The target is a bacterial S23 ribosomal protein.

Target sequence: MESYKELMVWQKAIELVVKVYQITKTFPQQERYALTSQIQRAVTSIPANIAEGWGRGSTKEYIHHLKISRGSLMELETHLIVAQRLQYILNLESLKLIQQEIEVIGKMLNKLIISLEKRI

Starting nanobody, numbered sequentially along the chain: QVQLVESGGGSVQAGGSLRLSCAASGRTFSNYLMAWFRQAPGKERENVAVISFGGLLTYYAESVKGRFTISRDNAKNTVYLQMNSLKPEDTAVYYCAAGVALYIRSFRADDVDYWGQGTQVTVSS

A model of the two together, with the target as the first chain:
Amino acid sequence: MESYKELMVWQKAIELVVKVYQITKTFPQQERYALTSQIQRAVTSIPANIAEGWGRGSTKEYIHHLKISRGSLMELETHLIVAQRLQYILNLESLKLIQQEIEVIGKMLNKLIISLEKRI
Amino acid sequence: QVQLVESGGGSVQAGGSLRLSCAASGRTFSNYLMAWFRQAPGKERENVAVISFGGLLTYYAESVKGRFTISRDNAKNTVYLQMNSLKPEDTAVYYCAAGVALYIRSFRADDVDYWGQGTQVTVSS
Repeated sequence: MESYKELMVWQKAIELVVKVYQITKTFPQQERYALTSQIQRAVTSIPANIAEGWGRGSTKEYIHHLKISRGSLMELETHLIVAQRLQYILNLESLKLIQQEIEVIGKMLNKLIISLEKRI
Repeated sequence: QVQLVESGGGSVQAGGSLRLSCAASGRTFSNYLMAWFRQAPGKERENVAVISFGGLLTYYAESVKGRFTISRDNAKNTVYLQMNSLKPEDTAVYYCAAGVALYIRSFRADDVDYWGQGTQVTVSS
């Protein structure tokens, strides 16, 4: 029996969460309940909605949650650009790696959504 | 872009061992599923082994289970295929591959974004 944990996009999204939490550790304390909180909410939403959509049991509901995940991925990317422009991100090589992971996750989400849309 | 360069191919007697290496350059290696495919003369290219981003999950073709081991070193941007107990039917050109798929066990040639040039492995009786 398959589990959402076997999905490569879910596994990659979990890795992304960990890396994003690490990069936000150096953000100014005044952002704790502002930009830092928004980034951490967006990134944790990505794997959470993959899992929730999987658990709902209908293809239309699954697609809906995957689109929410894709939206959260774009929200995260936007917040990271803001954080970069504010010079909160000290390790630019880590940011580059995160941006590449966002691209790969987006590709996998699109593949999954397209595959499911063909079934309806 | 990603460039993949295989090495370690050659000739070996049946029962012997070889270790293939694939060095990747360009984009971040750790963002791709890495795989080895092989193609014998007159046959279709077949998936031999796949390894997940961090190395946690692996997949092997039934014909090589227990004999071949795929591994990766993300710090060196290198993927390896350790081939033990080699048989004449393992003779093929071996290709390193990088791509993405929904599940590791469903990784197919159509999912490959980048191919290596191939390295010949010949196993004699």

All structures and binding effects described here were computed, and none were measured.

The first variant changed the binder's Phe53 to Asn in CDR2, where the ring had rested against the target's Met8, Lys12 and Met108. Computed binding went down sharply, and no reliable pose emerged. A small polar amide was probably a poor substitute for a ring covering methionines and the greasy stem of a lysine.

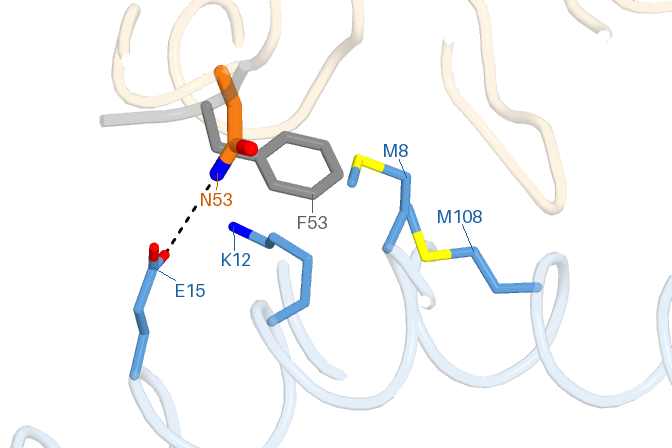
Phe53 to Asn near the target's Met8, Lys12, Glu15 and Met108, with the old side chain gray, the new one orange and target residues blue. Throughout, dashed lines are the polar contacts of just the one model drawn; some don't hold up in repeat predictions, and the text doesn't count them.

Next came Val100 to Leu in CDR3. The valine had touched the target's Lys107, Met108 and Lys111. Predicted affinity increased, making this the running best. Leucine settled against the target's Val104, and its longer reach toward that nonpolar spot may have outweighed the loss of a salt bridge from the binder's Asp113 to the target's Lys107.

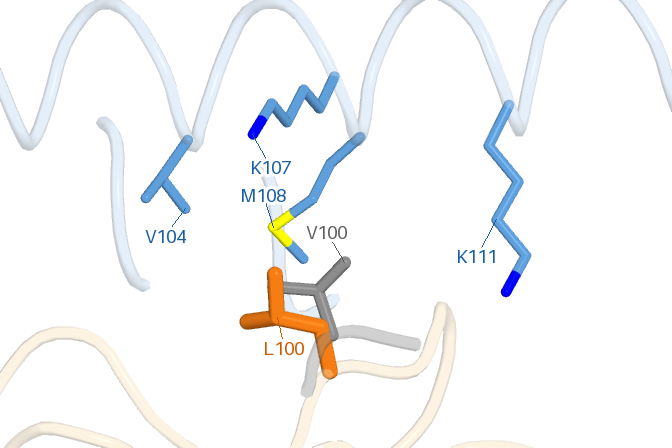
Val100 to Leu beside the target's Val104, Lys107, Met108 and Lys111.

One variant paired Leu57 to Trp in CDR2 with Asp111 to Glu in CDR3. The leucine had leaned on the target's Gln11, and the aspartate had formed a salt bridge with its Lys111. Predicted binding was essentially unchanged, and neither edit was kept. Tryptophan also reached the target's Lys5, to no evident benefit, while glutamate preserved the charge pair.

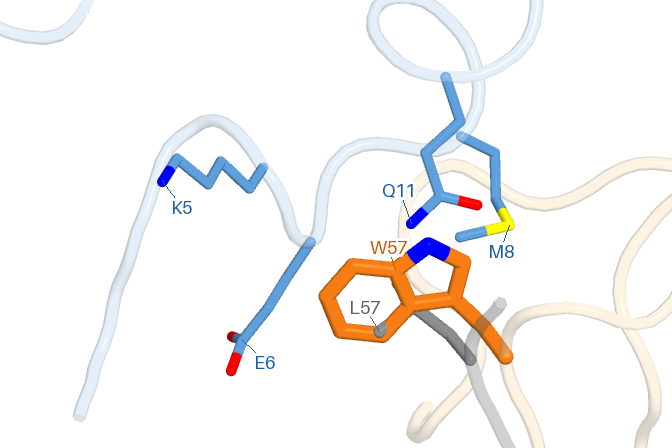
Leu57 to Trp near the target's Lys5, Glu6, Met8 and Gln11.

Leu33 to Val in CDR1 was then combined with Leu100 to Phe. These leucines had contacted the target's Met8 and Val104, respectively. The variant was predicted to bind worse and could not be placed with confidence. Valine may have been too short or phenylalanine too bulky, but the effects could not be separated.

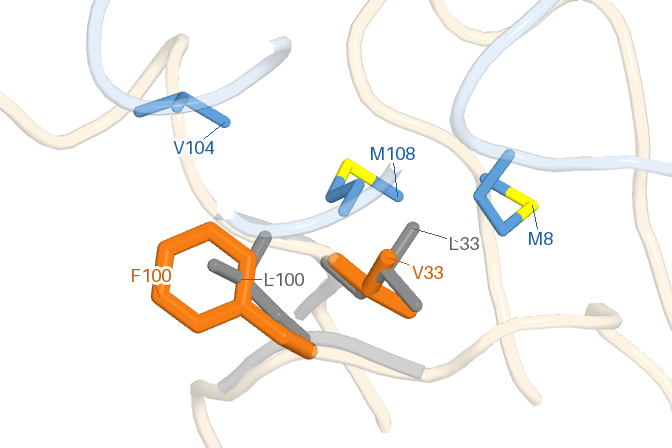
Leu33 to Val and Leu100 to Phe, with the target's Met8, Val104 and Met108.

The following variant made Asn31 to Leu in CDR1 and Ala101 to Pro in CDR3. The asparagine had hydrogen-bonded to the target's Lys12 and touched its Val104, while the alanine had only grazed its Met8 and Met108. Computed binding went up, and both edits joined the running best. Leu31 lay against the target's Gln100, Glu101 and Val104, though the binder's Phe53 lost touch with Met108. Proline made only light contact, so any contribution may have come from stiffening the loop.

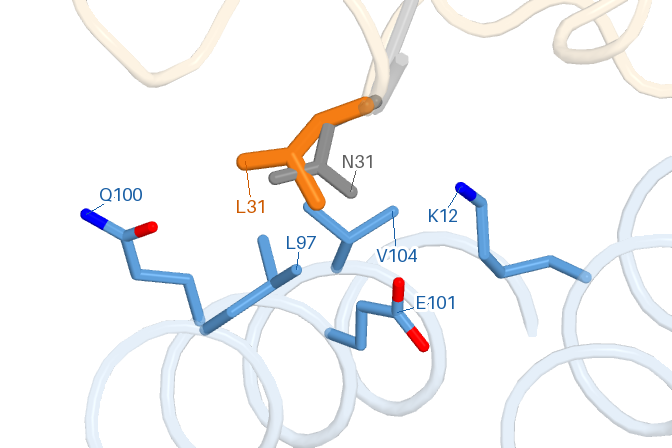
Asn31 to Leu among the target's Lys12, Leu97, Gln100, Glu101 and Val104.

Gly54 to Asn added a side chain in CDR2, where glycine had just brushed the target's Glu15. Predicted binding improved, and the edit was carried forward. The amide pressed against Glu15 and hydrogen-bonded to it, a natural pairing with a carboxylate that likely explained the gain. The binder's Phe53 also reached Glu15, while its Leu31 left the target's Val104 and gained a backbone hydrogen bond to Lys12.

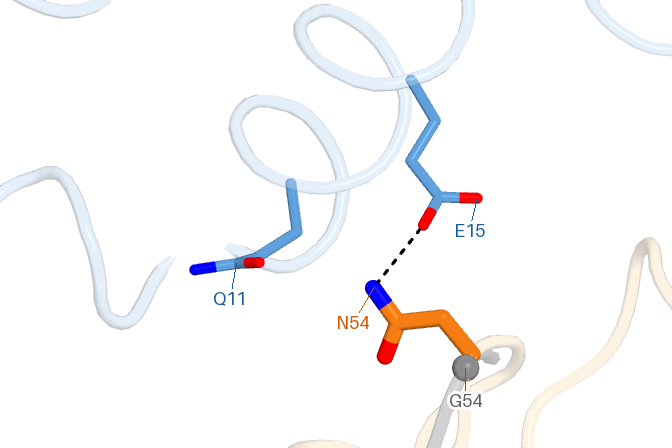
Gly54 to Asn beside the target's Gln11 and Glu15.

Pro101 to Leu replaced a residue that had skimmed the target's Met8, Met108 and Lys111. Predicted affinity decreased steeply, leaving no trustworthy pose. Since alanine and proline had both been accommodated, leucine may have been too large, and losing proline's backbone restraint could have added to the cost.

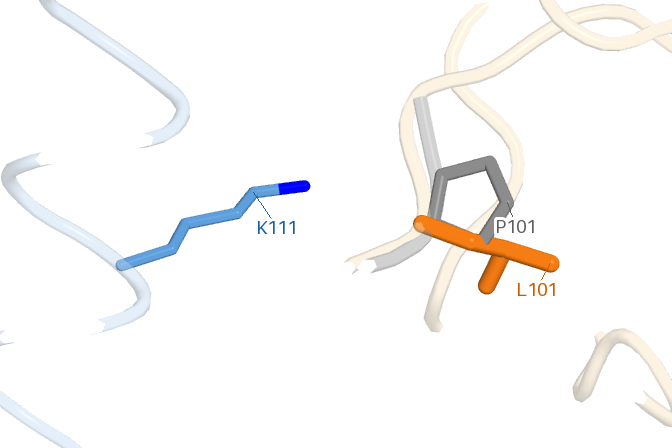
Pro101 to Leu near the target's Lys111.

With Tyr103 to Thr, CDR3 gave up a ring that had lain on the target's Glu6 and Leu7. Computed binding held about level, and the running best stood. Threonine still touched Glu6, and contacts elsewhere were both gained and lost. The ring appeared dispensable.

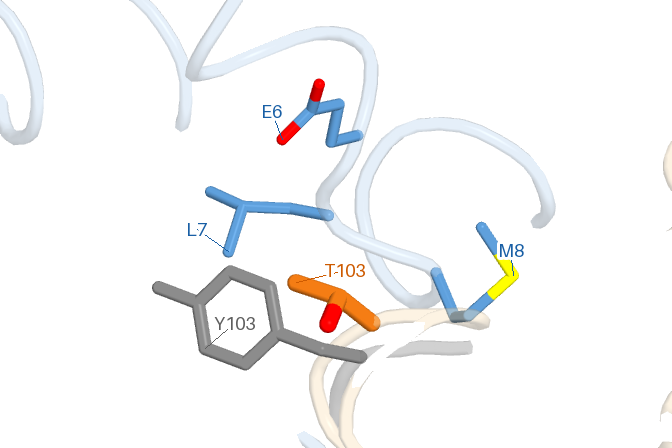
Tyr103 to Thr beside the target's Glu6, Leu7 and Met8.

In CDR1, Tyr32 to Ala trimmed a side chain that had made only glancing contact with the target's Lys12. This variant was predicted to bind worse. Alanine had no lasting contact with the target, but so small a loss hardly explained the result. The tyrosine may have supported the binder's own loops.

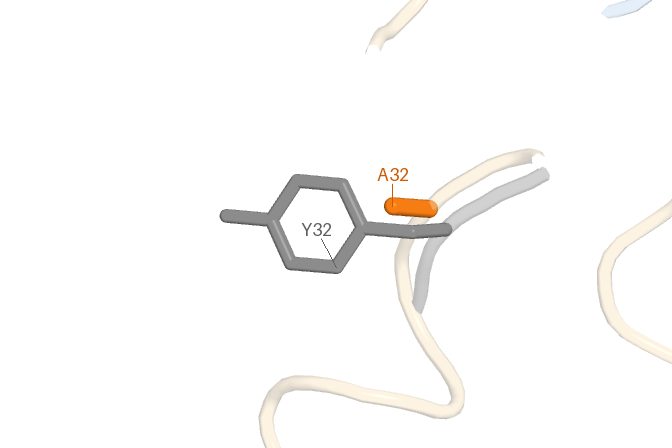
Tyr32 to Ala, with no target residue close enough to be drawn.

Phe53 to Val came next, at a point when the ring sat against the target's Gln11, Lys12 and Glu15. Predicted binding was reduced. Valine only grazed Lys12, and the binder's Leu57 lost hold of Gln11. New contacts from CDR1 evidently did not compensate, suggesting that this position needed a broad surface as well as hydrophobicity.

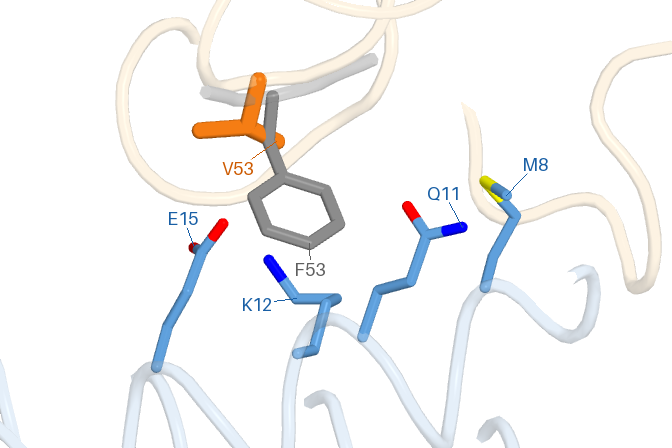
Phe53 to Val near the target's Met8, Gln11, Lys12 and Glu15.

Another variant combined Leu31 to Asn, Asn54 to Ser and, in CDR3, Ile104 to Leu. On the target, Leu31 had touched Gln100 and Glu101 and bonded through the backbone to Lys12, Asn54 had engaged Glu15, and Ile104 had rested on Met8. Computed binding went down. Asn31 hydrogen-bonded to Lys12 and Leu104 kept Met8, but the shorter Ser54 scarcely reached Glu15. That lost hydrogen bond was a plausible cause, though the serine was not tested alone.

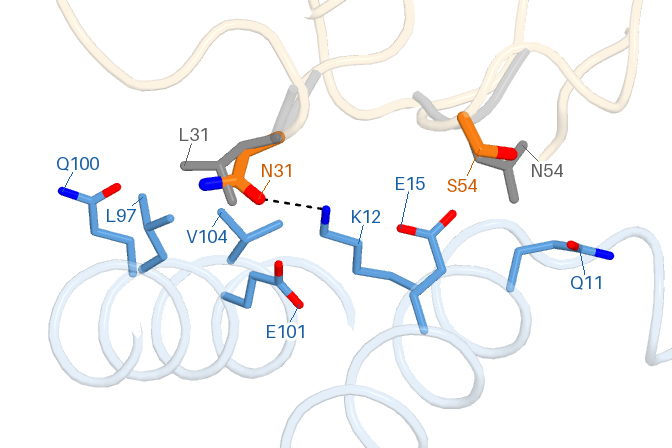
Leu31 to Asn and Asn54 to Ser, with target residues including Lys12, Glu15, Glu101 and Val104.

Leu31 to Asn was then tried by itself, again replacing the residue that met the target's Lys12, Gln100 and Glu101. Predicted affinity stayed much the same, and leucine was retained. Asparagine hydrogen-bonded to Lys12 and touched the target's Val104, apparently a fair trade. This pointed to the edits at binder positions 54 and 104 for the preceding drop, and hinted that Pro101 had mattered in the earlier gain.

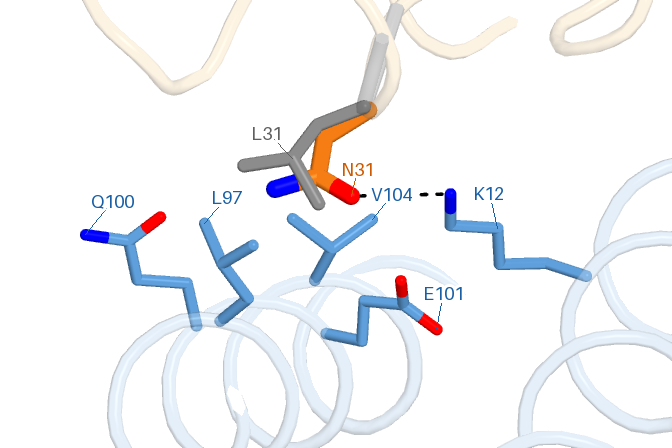
Leu31 to Asn among the target's Lys12, Leu97, Gln100, Glu101 and Val104.

Thr28 to Ser and Ser30 to Asn altered CDR1 together. The threonine had brushed the target's Gln100, and the serine its Lys12 and Leu97. Computed binding barely moved, so neither edit stayed. Ser28 made no persistent contact and Asn30 only grazed Lys12, consistent with a tolerant rim of the interface.

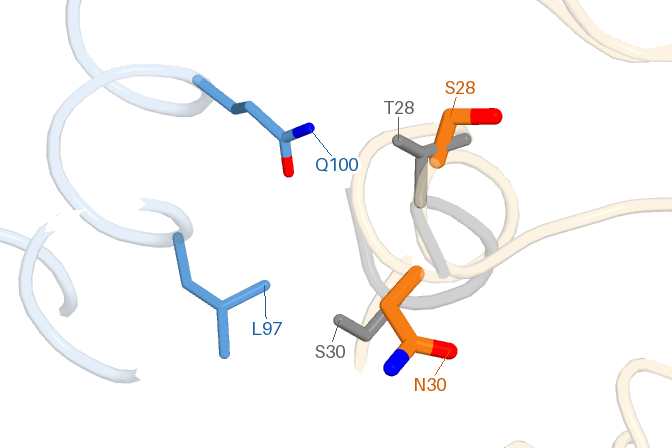
Thr28 to Ser and Ser30 to Asn near the target's Leu97 and Gln100.

Leu57 to Ser, Tyr103 to Thr and Ala109 to Leu were made together. Leu57 had contacted the target's Gln11 and Tyr103 its Glu6 and Leu7, while Ala109 in CDR3 had no steady partner. The variant was predicted to bind better and became the running best. Ser57 and Leu109 had no lasting target contacts, and Thr103 lightly touched Met1, Glu6 and Met8. The binder's Leu102 shifted from the target's Lys111 to Leu7, its Leu31 regained Val104, and its Ile104 left Met8. The contacts offered no clear explanation, and the threonine alone had made little difference.

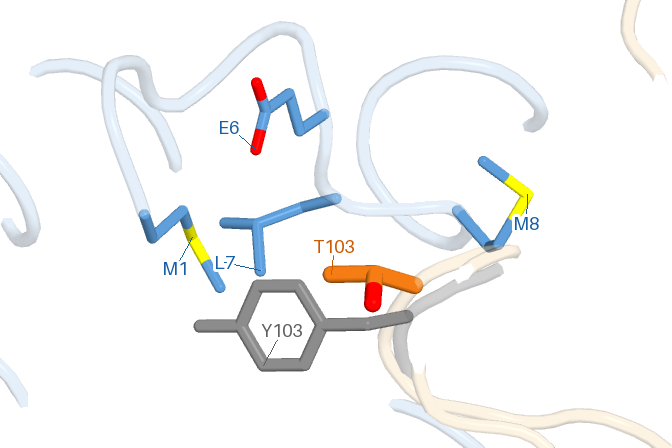
Tyr103 to Thr near the target's Met1, Glu6, Leu7 and Met8.

Phe53 to Tyr added a hydroxyl to the ring lying on the target's Gln11, Lys12 and Glu15. Predicted affinity decreased. Tyrosine kept Lys12 and Glu15 and even hydrogen-bonded to the glutamate, but lost Gln11. The hydroxyl may have displaced the ring or been costly to pull out of water.

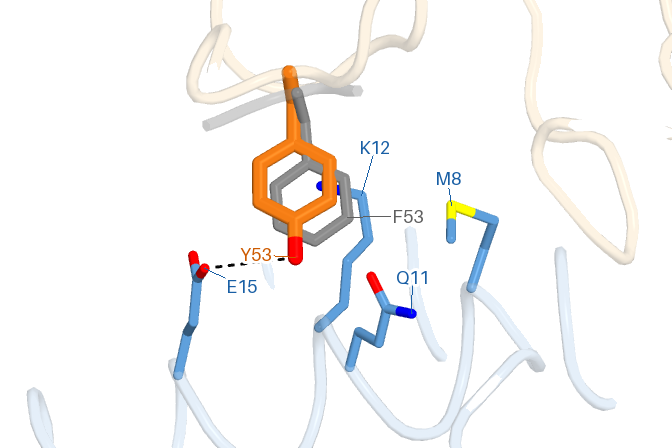
Phe53 to Tyr with the target's Met8, Gln11, Lys12 and Glu15.

Arg27 to Asp reversed a charge in CDR1, where the arginine no longer had a steady target contact. Predicted binding was about the same, and the edit was not kept. Aspartate formed a salt bridge with the target's Lys96, but a charge pair at the edge, probably exposed to water, may have been worth little.

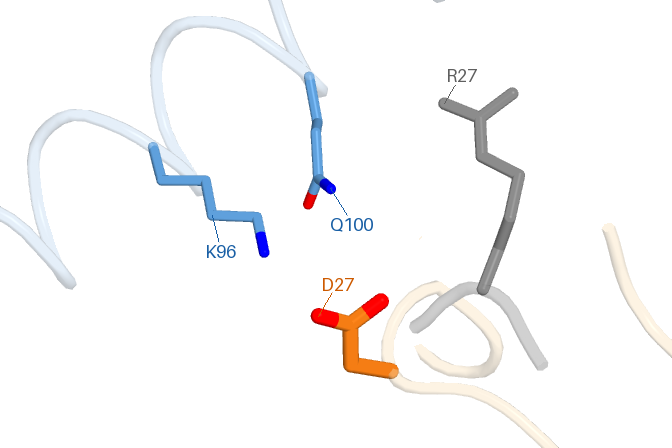
Arg27 to Asp near the target's Lys96 and Gln100, with the old binder laid onto the new pose.

The best design overall carried Asn31 to Leu, Gly54 to Asn, Leu57 to Ser, Val100 to Leu, Ala101 to Pro, Tyr103 to Thr and Ala109 to Leu. It was predicted to bind far better than the start, with a confidently modelled interface.

Final sequence: QVQLVESGGGSVQAGGSLRLSCAASGRTFSLYLMAWFRQAPGKERENVAVISFNGLSTYYAESVKGRFTISRDNAKNTVYLQMNSLKPEDTAVYYCAAGLPLTIRSFRLDDVDYWGQGTQVTVSS

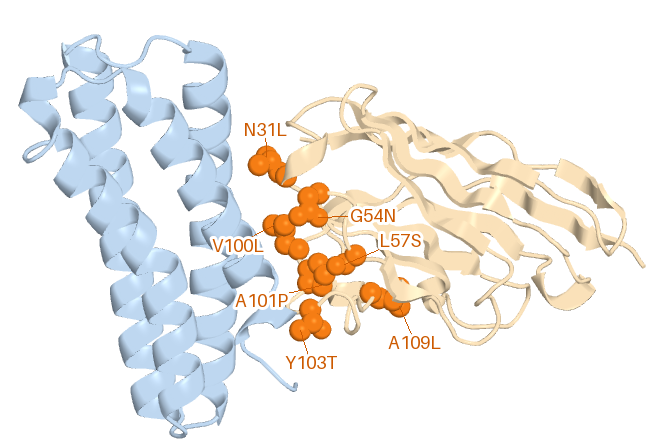
The final complex, with the target pale blue, the binder pale orange and side chains that differ from the start as orange spheres.

Against this target, the predictions favored nonpolar packing supported by well-placed polar contacts. The binder did best with Phe53 across the target's Gln11, Lys12 and Glu15, Asn54 hydrogen-bonding to Glu15, and Leu100 on Val104 and Met108. Compact Pro101 suited CDR3, Tyr32 was worth keeping, and position 31 accepted leucine or asparagine.

The binder's Leu33 covered the target's Met8, and its Leu102 touched Leu7 and Leu112 while pairing backbones with Met8. Salt bridges joined the binder's Arg105 and Asp111 to the target's Glu6 and Lys111. None of these binder residues was tested alone.

The predictions argued against smaller or more polar residues at binder position 53, leucine at 101, and Val33 combined with Phe100. Extra contacts at the rim offered little computed benefit.